# Designing a nanobody against a DUF1871 domain-containing protein from Bacillales

Target sequence: MNEFSIVKEVIDAWDPFNLLAIHCPDDEYDEEIKDIVEILPKVNSAGELAIEINKIMYKAFEEDFKKSMDCLKIGERMLILFN

Starting nanobody, numbered sequentially along the chain: QVQLVESGGGLVQAGGSLRLSCVVSGSFSDDYILGWYRQAPGKQRELVAAIDDDDETLYVDSVKGRFTISKDNAKKTVYLQMNSLKPEDTADYFCNLADLGINHPSVWGQGTQVTVSS

Here is the predicted structure of the unmutated complex.
């Protein structure tokens, strides 16, 4: 399974803006997923990954988005799945 | 440069308590995550608990209710209070700072050993 698919499974299940649950297109988060895949080899902890995910989501949606602990939980899951 | 120094590890009987400390030296931003991780022999390093700049916390299920993370901003120190210790908590415990102002990588301490005897 490639990195994009693993990250997509985690991000789409999380659905932090409830967009997939209200029937937005399946690819609603795909640009952010691509950005997360690009930073994965550059991080060395779940905390660092969480900060990067939070930044990517804030930039993309420009909502009041601070979900550091949610980002930590899904970031840890991603790191486990890439093991 | 930022450095992290852990202390407080040691040998303790099952059911006992220990308090770990991690002192952060140097400058870091107002947007960060401080975390405790552990690595048992033959296992990968895993998250144990984390606290952010807003004092929001996360615990892994295996330690929830037994471990408490806290910080003292004036002393630039993060703590892990470990109660009701079990032999499976035996590991090297590492502190990590992930800071929005640091590009990559985050910063690790050198670790402190916790050994829980039955």
């Amino acid at each position: 399974m490639n990195e994009f698919s693993i990250v997509k499974e985690v991000i789409d299940a999380w659905d932090p803006f409830n967009l997939l649950a209200i029937h937005c297109p399946d690819d609603e988060y795909d640009e952010e997923i691509k950005d997360i895949v690009e930073i994965l080899p550059k991080v060395n902890s779940a905390g660092e990954l969480a900060i990067e995910i939070n930044k990517i989501m804030y930039k993309a949606f420009e909502e009041d988005f601070k979900k550091s602990m949610d980002c930590l939980k899904i970031g840890e899951r991603m790191l486990i799945l890439f093991n | 440069q930022v450095q992290l120094v852990e202390s407080g590890g040691g040998l303790v009987q099952a059911g006992g308590s220990l308090r770990l400390s991690c002192v952060v030296s140097g400058s870091f931003s107002d947007d960060y995550i401080l975390g405790w991780y552990r690595q048992a022999p033959g296992k990968q390093r895993e998250l144990v608990a984390a606290i952010d700049d807003d004092d929001e916390t996360l615990y892994v299920d295996s330690v929830k209710g037994r471990f408490t993370i806290s910080k003292d901003n004036a002393k630039k120190t993060v703590y892990l209070q470990m109660n009701s210790l079990k032999p499976e908590d035996t590991a090297d415990y590492f502190c990590n700072l992930a800071d929005l102002g640091i590009n990559h990588p985050s910063v690790w301490g050198q670790g402190t050993q916790v050994t829980v005897s039955s």

Every structure and binding outcome here is computed rather than measured.

## CDR3 and accompanying replacements

Q: What does H104P do in the binder's CDR3?

A: Predicted binding is much stronger. H104 only grazes target E48 and E52, and proline has no lasting contact. However, binder L100 now packs against target E52, binder P105 meets target E48, and the backbone of binder L47 hydrogen-bonds to target E76. Proline may help by restricting the loop's shape. The replacement is kept.

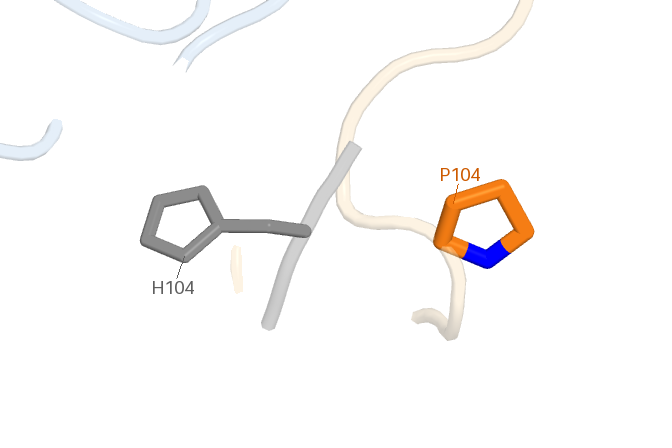
H104P, with the old side chain gray and the new one orange; target residues, blue in other close-ups, are too distant to appear. In every panel, a dashed line is a polar contact in that particular model; only those that persist from model to model count as bonds in the text.

Q: How does adding Y32M, E56W and P105N fare?

A: The variant comes out far behind. N105 gives up proline's packing against target E48, while M32 and W56 offer almost no contact. The salt bridge from binder D31 to target K66 also disappears.

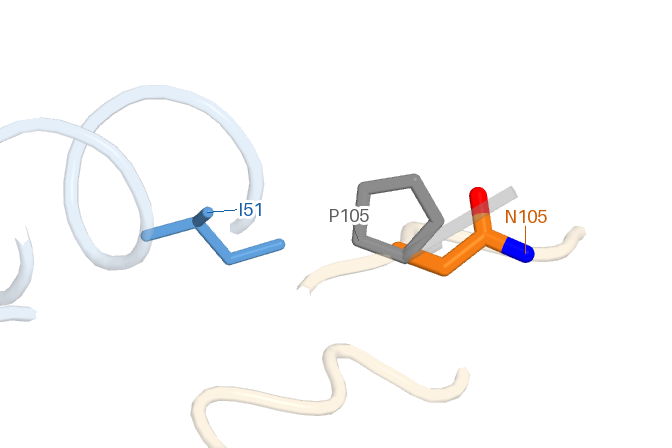
P105N beside target I51.

Q: What follows from F28V, N103G and P104Y?

A: The modelled interface deteriorates. Y104 packs against target K42, E48 and E52, but binder L100 and P105 lose their hold on E52 and E48. V28 and G103 contribute little directly. The new contacts may not repay those displaced.

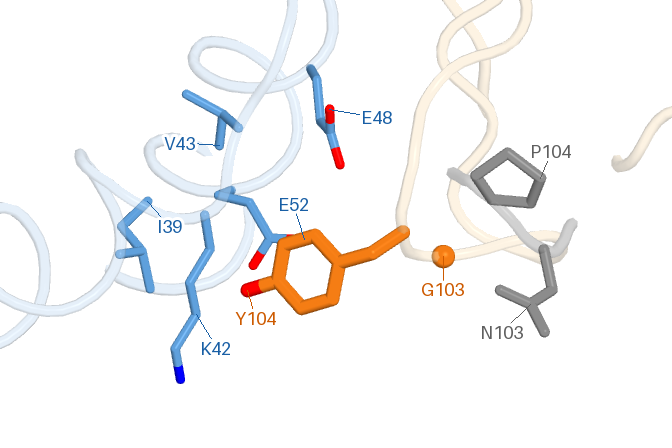
P104Y and N103G near target K42, E48 and E52.

## The surface around target I51 and M69

Q: How do I33V, E56Y and L58F affect the interface?

A: They are predicted to impair binding severely, and no reliable pose emerges. Binder I33 normally rests against target I51, S68 and M69, and binder L58 against target M69, L72 and K73. Disturbing this largely nonpolar packing is a plausible cause, but no single replacement can be blamed.

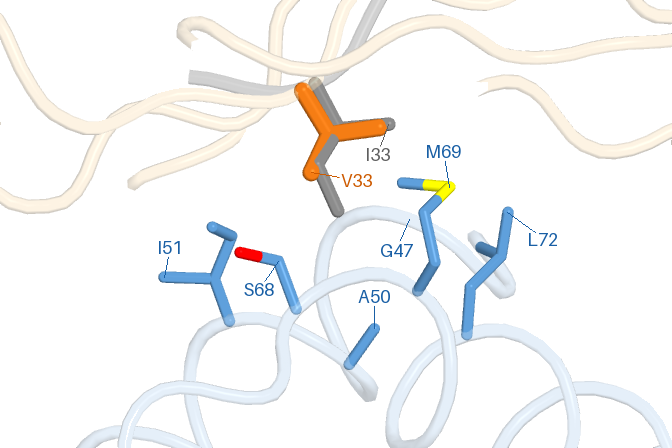
I33V among target I51, S68, M69 and L72.

Q: What is the effect of L100F, I102P and S106V?

A: Predicted binding is essentially unchanged. Whereas L100 meets target I51 and E52, F100 covers A50, I51, N54 and S68. V106 stays against target E48 but lacks serine's hydrogen bond to target S45, and P102 makes no lasting contact. Gains and losses may cancel, and the variant is not kept.

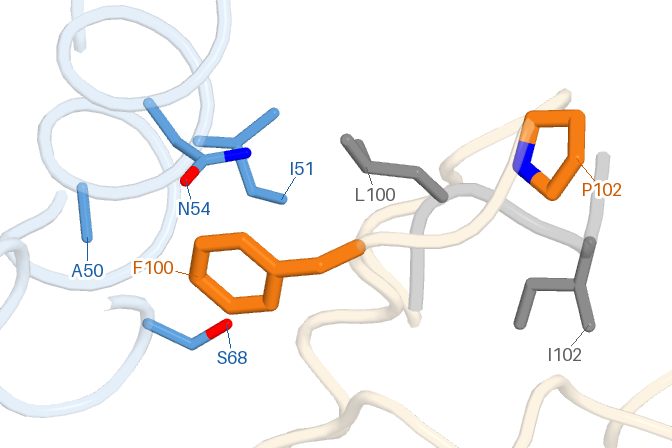
L100F and I102P with target A50, I51, N54 and S68.

Q: Where do binder replacements A50K, D52P and S106A leave the design?

A: Far behind in the prediction, with no dependable pose. They remove side chains that hydrogen-bond to the target, D52 to S68 and S106 to S45. Lysine also brings a long, charged group near target M69 and L72, probably a poor match.

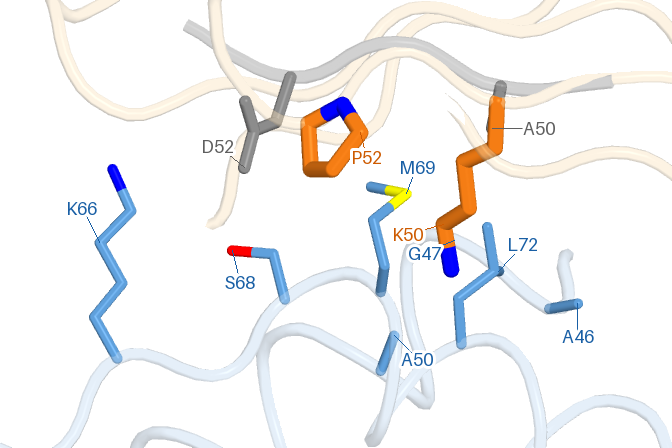
Binder A50K and D52P near target S68, M69 and L72, overlaid on the earlier pose.

Q: What happens with binder I51L, L100I and P105R?

A: Predicted binding is much weaker. Position 100 shifts from target I51 and E52 to N54 and S68. R105 loses the packing against target E48 and forms no salt bridge despite their opposite charges. Binder L51 has no persistent contact.

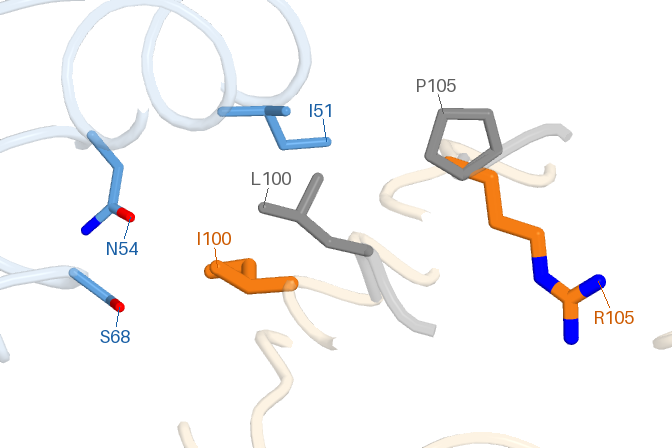
L100I and P105R with target I51, N54 and S68.

Q: And L100I alone?

A: It is disfavored by the calculation. Isoleucine retains target I51 but trades E52 for K55, and binder A98 replaces binder I33 against target I51. Leucine and isoleucine are the same size, so branching close to the backbone probably fits less well here.

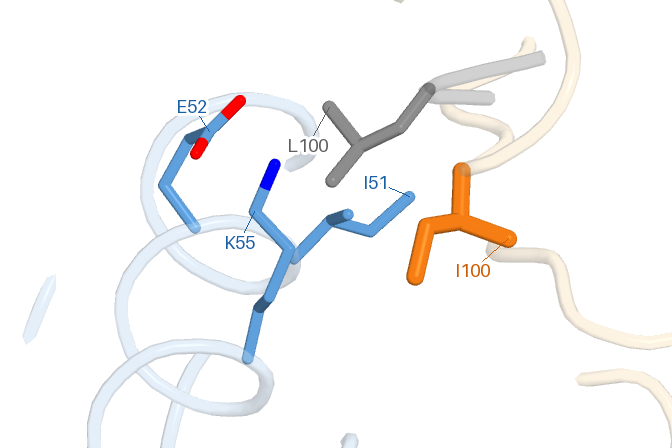
L100I beside target I51, E52 and K55.

Q: How does the variant with E56D, N96Q and L100K compare?

A: The modelled interface deteriorates sharply. Q96 preserves the hydrogen bond to target S45, and position 56 stays marginal. K100 merely brushes target I51, N54 and F65, and binder D31 loses its salt bridge to target K66. A charge at position 100 may suit the nonpolar I51 surface poorly, though it is not tested alone.

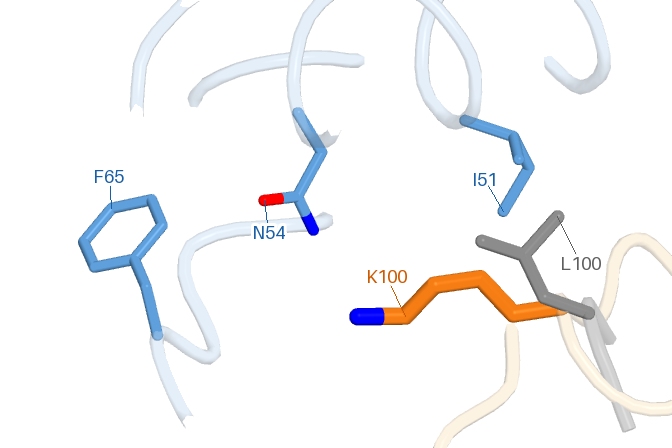
L100K near target I51, N54 and F65.

Q: What do D54E, L100F and P105Y do together?

A: They come out ahead in the prediction. F100 again spreads over target A50, I51, N54 and S68, while binder I33 gains target L72 and binder D31 hydrogen-bonds to target S68. Yet E54 loses the salt bridge to target K66, and Y105 only skims target I51. The earlier F100 variant makes similar contacts without a gain, so contacts do not fully explain this result. All three replacements join H104P in the best design so far.

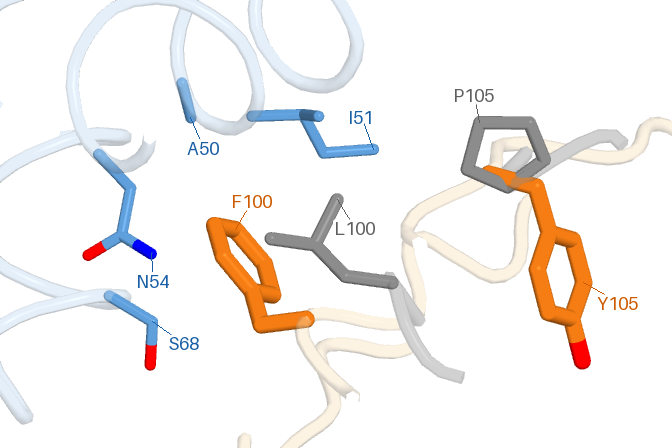
L100F and P105Y with target A50, I51, N54 and S68.

Q: On this new background, what does P104T do?

A: Predicted binding is weaker. Threonine keeps proline's packing against target K55 and even adds a hydrogen bond to it. That bond may not offset a looser loop or the cost of stripping water from a hydroxyl.

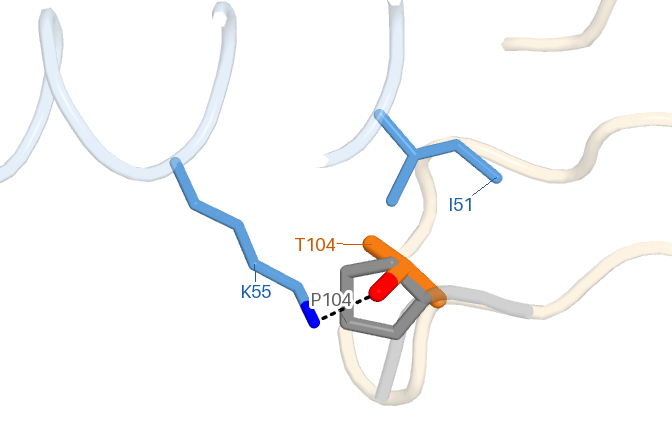
P104T beside target I51 and K55.

Q: How do I33K, E54Q and A98N fare?

A: The calculation strongly disfavors them and cannot place the binder reliably. Binder I33 had packed against target S68, M69 and L72, and binder A98 against target I51, while E54 scarcely reached the target. Charged or polar groups at the two packing sites are the likelier problem.

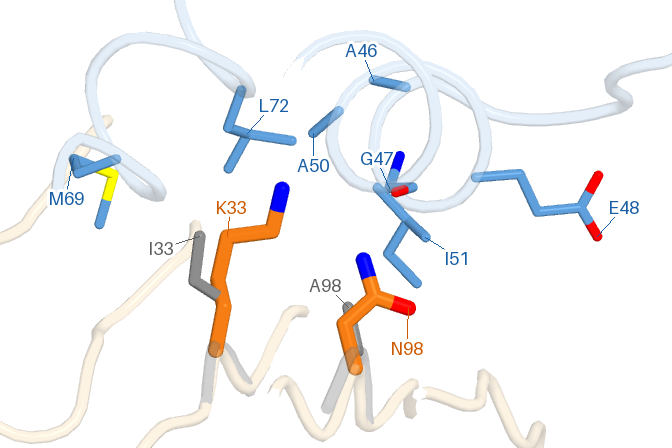
I33K and A98N near target I51, M69 and L72, overlaid on the earlier pose.

## The flanks at target K73, E76 and E48

Q: What results from L58F, P104A and S106V?

A: The modelled interface improves. Position 58 moves from target L72 and K73 to K73 and E76, where the ring may lie along their hydrocarbon segments. A104 meets target I51 instead of K55, and V106 packs against target E48, which serine only grazed. All three are carried forward.

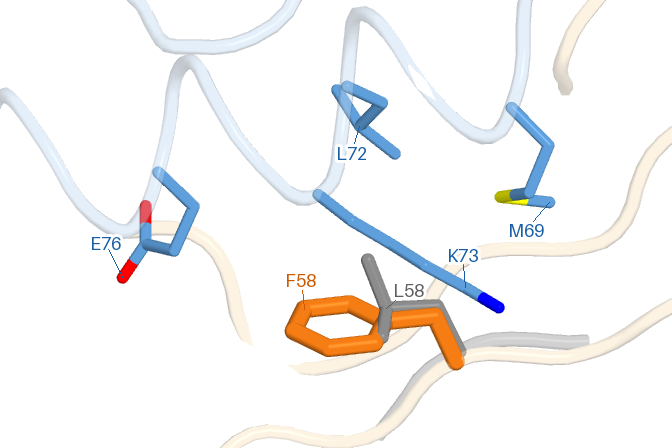
L58F with target M69, L72, K73 and E76.

Q: What does the reversal V106S do?

A: Predicted binding stays about level, although the packing against target E48 fades. The preceding gain therefore probably comes from F58, A104 or both. The best design so far retains V106.

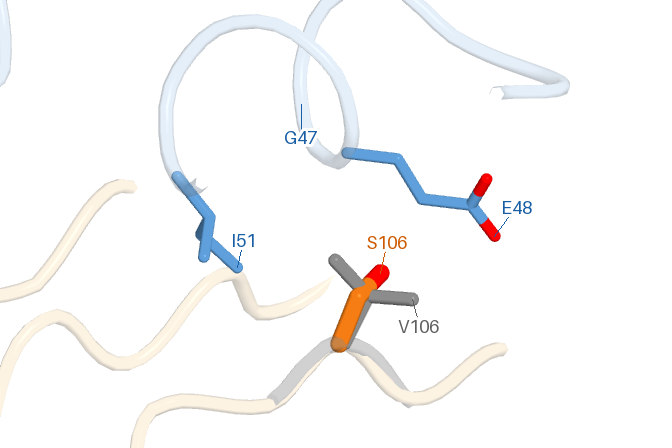
V106S near target G47, E48 and I51.

Q: What is the outcome of F58K, Y105V and V106Y?

A: The variant falls far behind in the prediction. K58 adds a salt bridge to target E76, Y106 hydrogen-bonds to target S45 and the E48 backbone, and position 105 remains peripheral. Meanwhile, binder L47 loses its packing with target A46 and E76, and binder A104 leaves target I51. The lost packing may outweigh the new polar bonds.

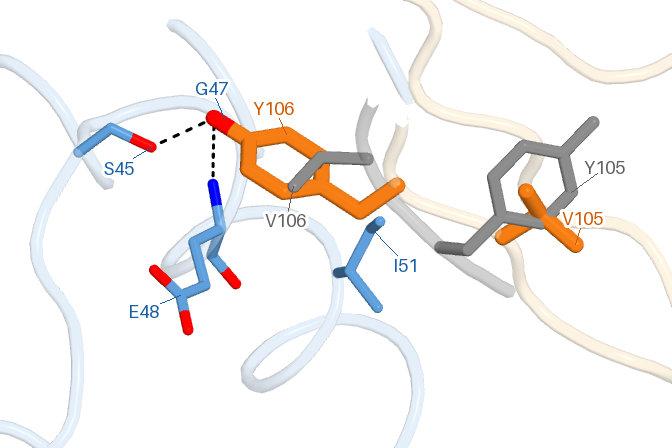
V106Y and Y105V with target S45, G47, E48 and I51.

Q: What about I33P, E56D and V106Y?

A: Predicted binding is far weaker, and the pose is uncertain. Proline could disrupt the packing of binder I33 against target S68, M69 and L72. Binder E56 by now lies against M69 and forms a salt bridge with target K73, which the shorter aspartate may not reach. Tyrosine may also crowd target E48.

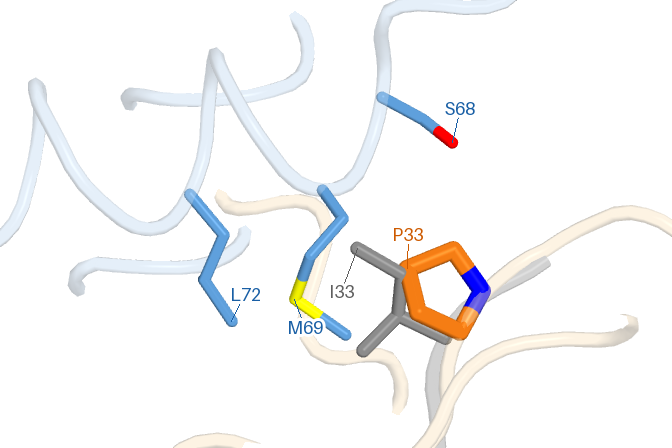
I33P near target S68, M69 and L72, overlaid on the earlier pose.

Q: How does the design respond to D31E, E56I and V106R?

A: The combination is heavily disfavored by the calculation, with no trustworthy pose. It alters two salt-bridge partners, binder D31 for target K66 and binder E56 for target K73, and puts a long side chain where valine met target E48. Their separate effects cannot be resolved.

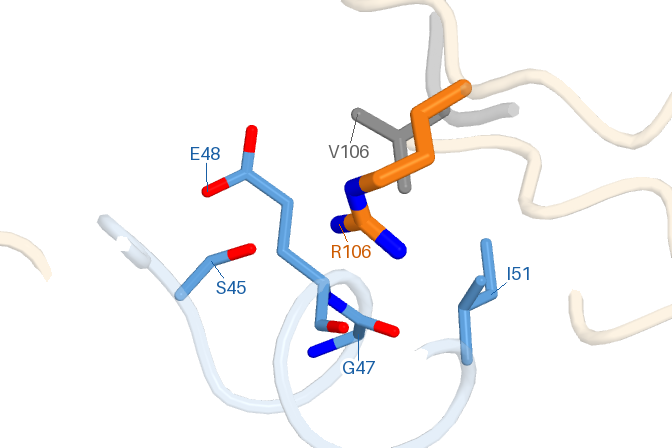
V106R near target S45, E48 and I51, overlaid on the earlier pose.

## The whole interface

The best design overall carries D54E, L58F, L100F, H104A, P105Y and S106V. Its interface is confidently modelled, and its predicted binding is much stronger than that of the starting nanobody.

Final sequence: QVQLVESGGGLVQAGGSLRLSCVVSGSFSDDYILGWYRQAPGKQRELVAAIDDEDETFYVDSVKGRFTISKDNAKKTVYLQMNSLKPEDTADYFCNLADFGINAYVVWGQGTQVTVSS

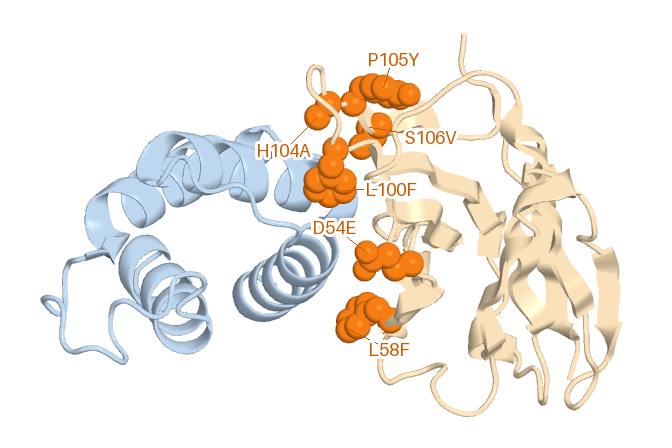
The final complex, with the target pale blue, the binder pale orange and the replaced side chains as orange spheres.

The predictions favor a nonpolar center: binder I33 against target S68, M69 and L72, and F100 across target A50, I51, N54 and S68. Beside it, binder F58 packs against target K73 and E76, and position 104 does best with a compact, nonpolar residue such as proline or alanine. In the binder's framework, L47 covers target A46, L72 and E76, while Y37 and W108 meet target S45.

Around this center, the favored design pairs acidic side chains with target lysines: binder D31 and D53 with K66, and E56 with K73. Binder position 106 accepts either serine or valine.

The calculation disfavors L100I and P104T individually. Evidence from combined replacements also argues against changing binder I33, placing lysine at 50, 58 or 100, or putting a bulky residue at 106. Extra hydrogen bonds or salt bridges do not by themselves mean stronger predicted binding, especially when existing packing is lost.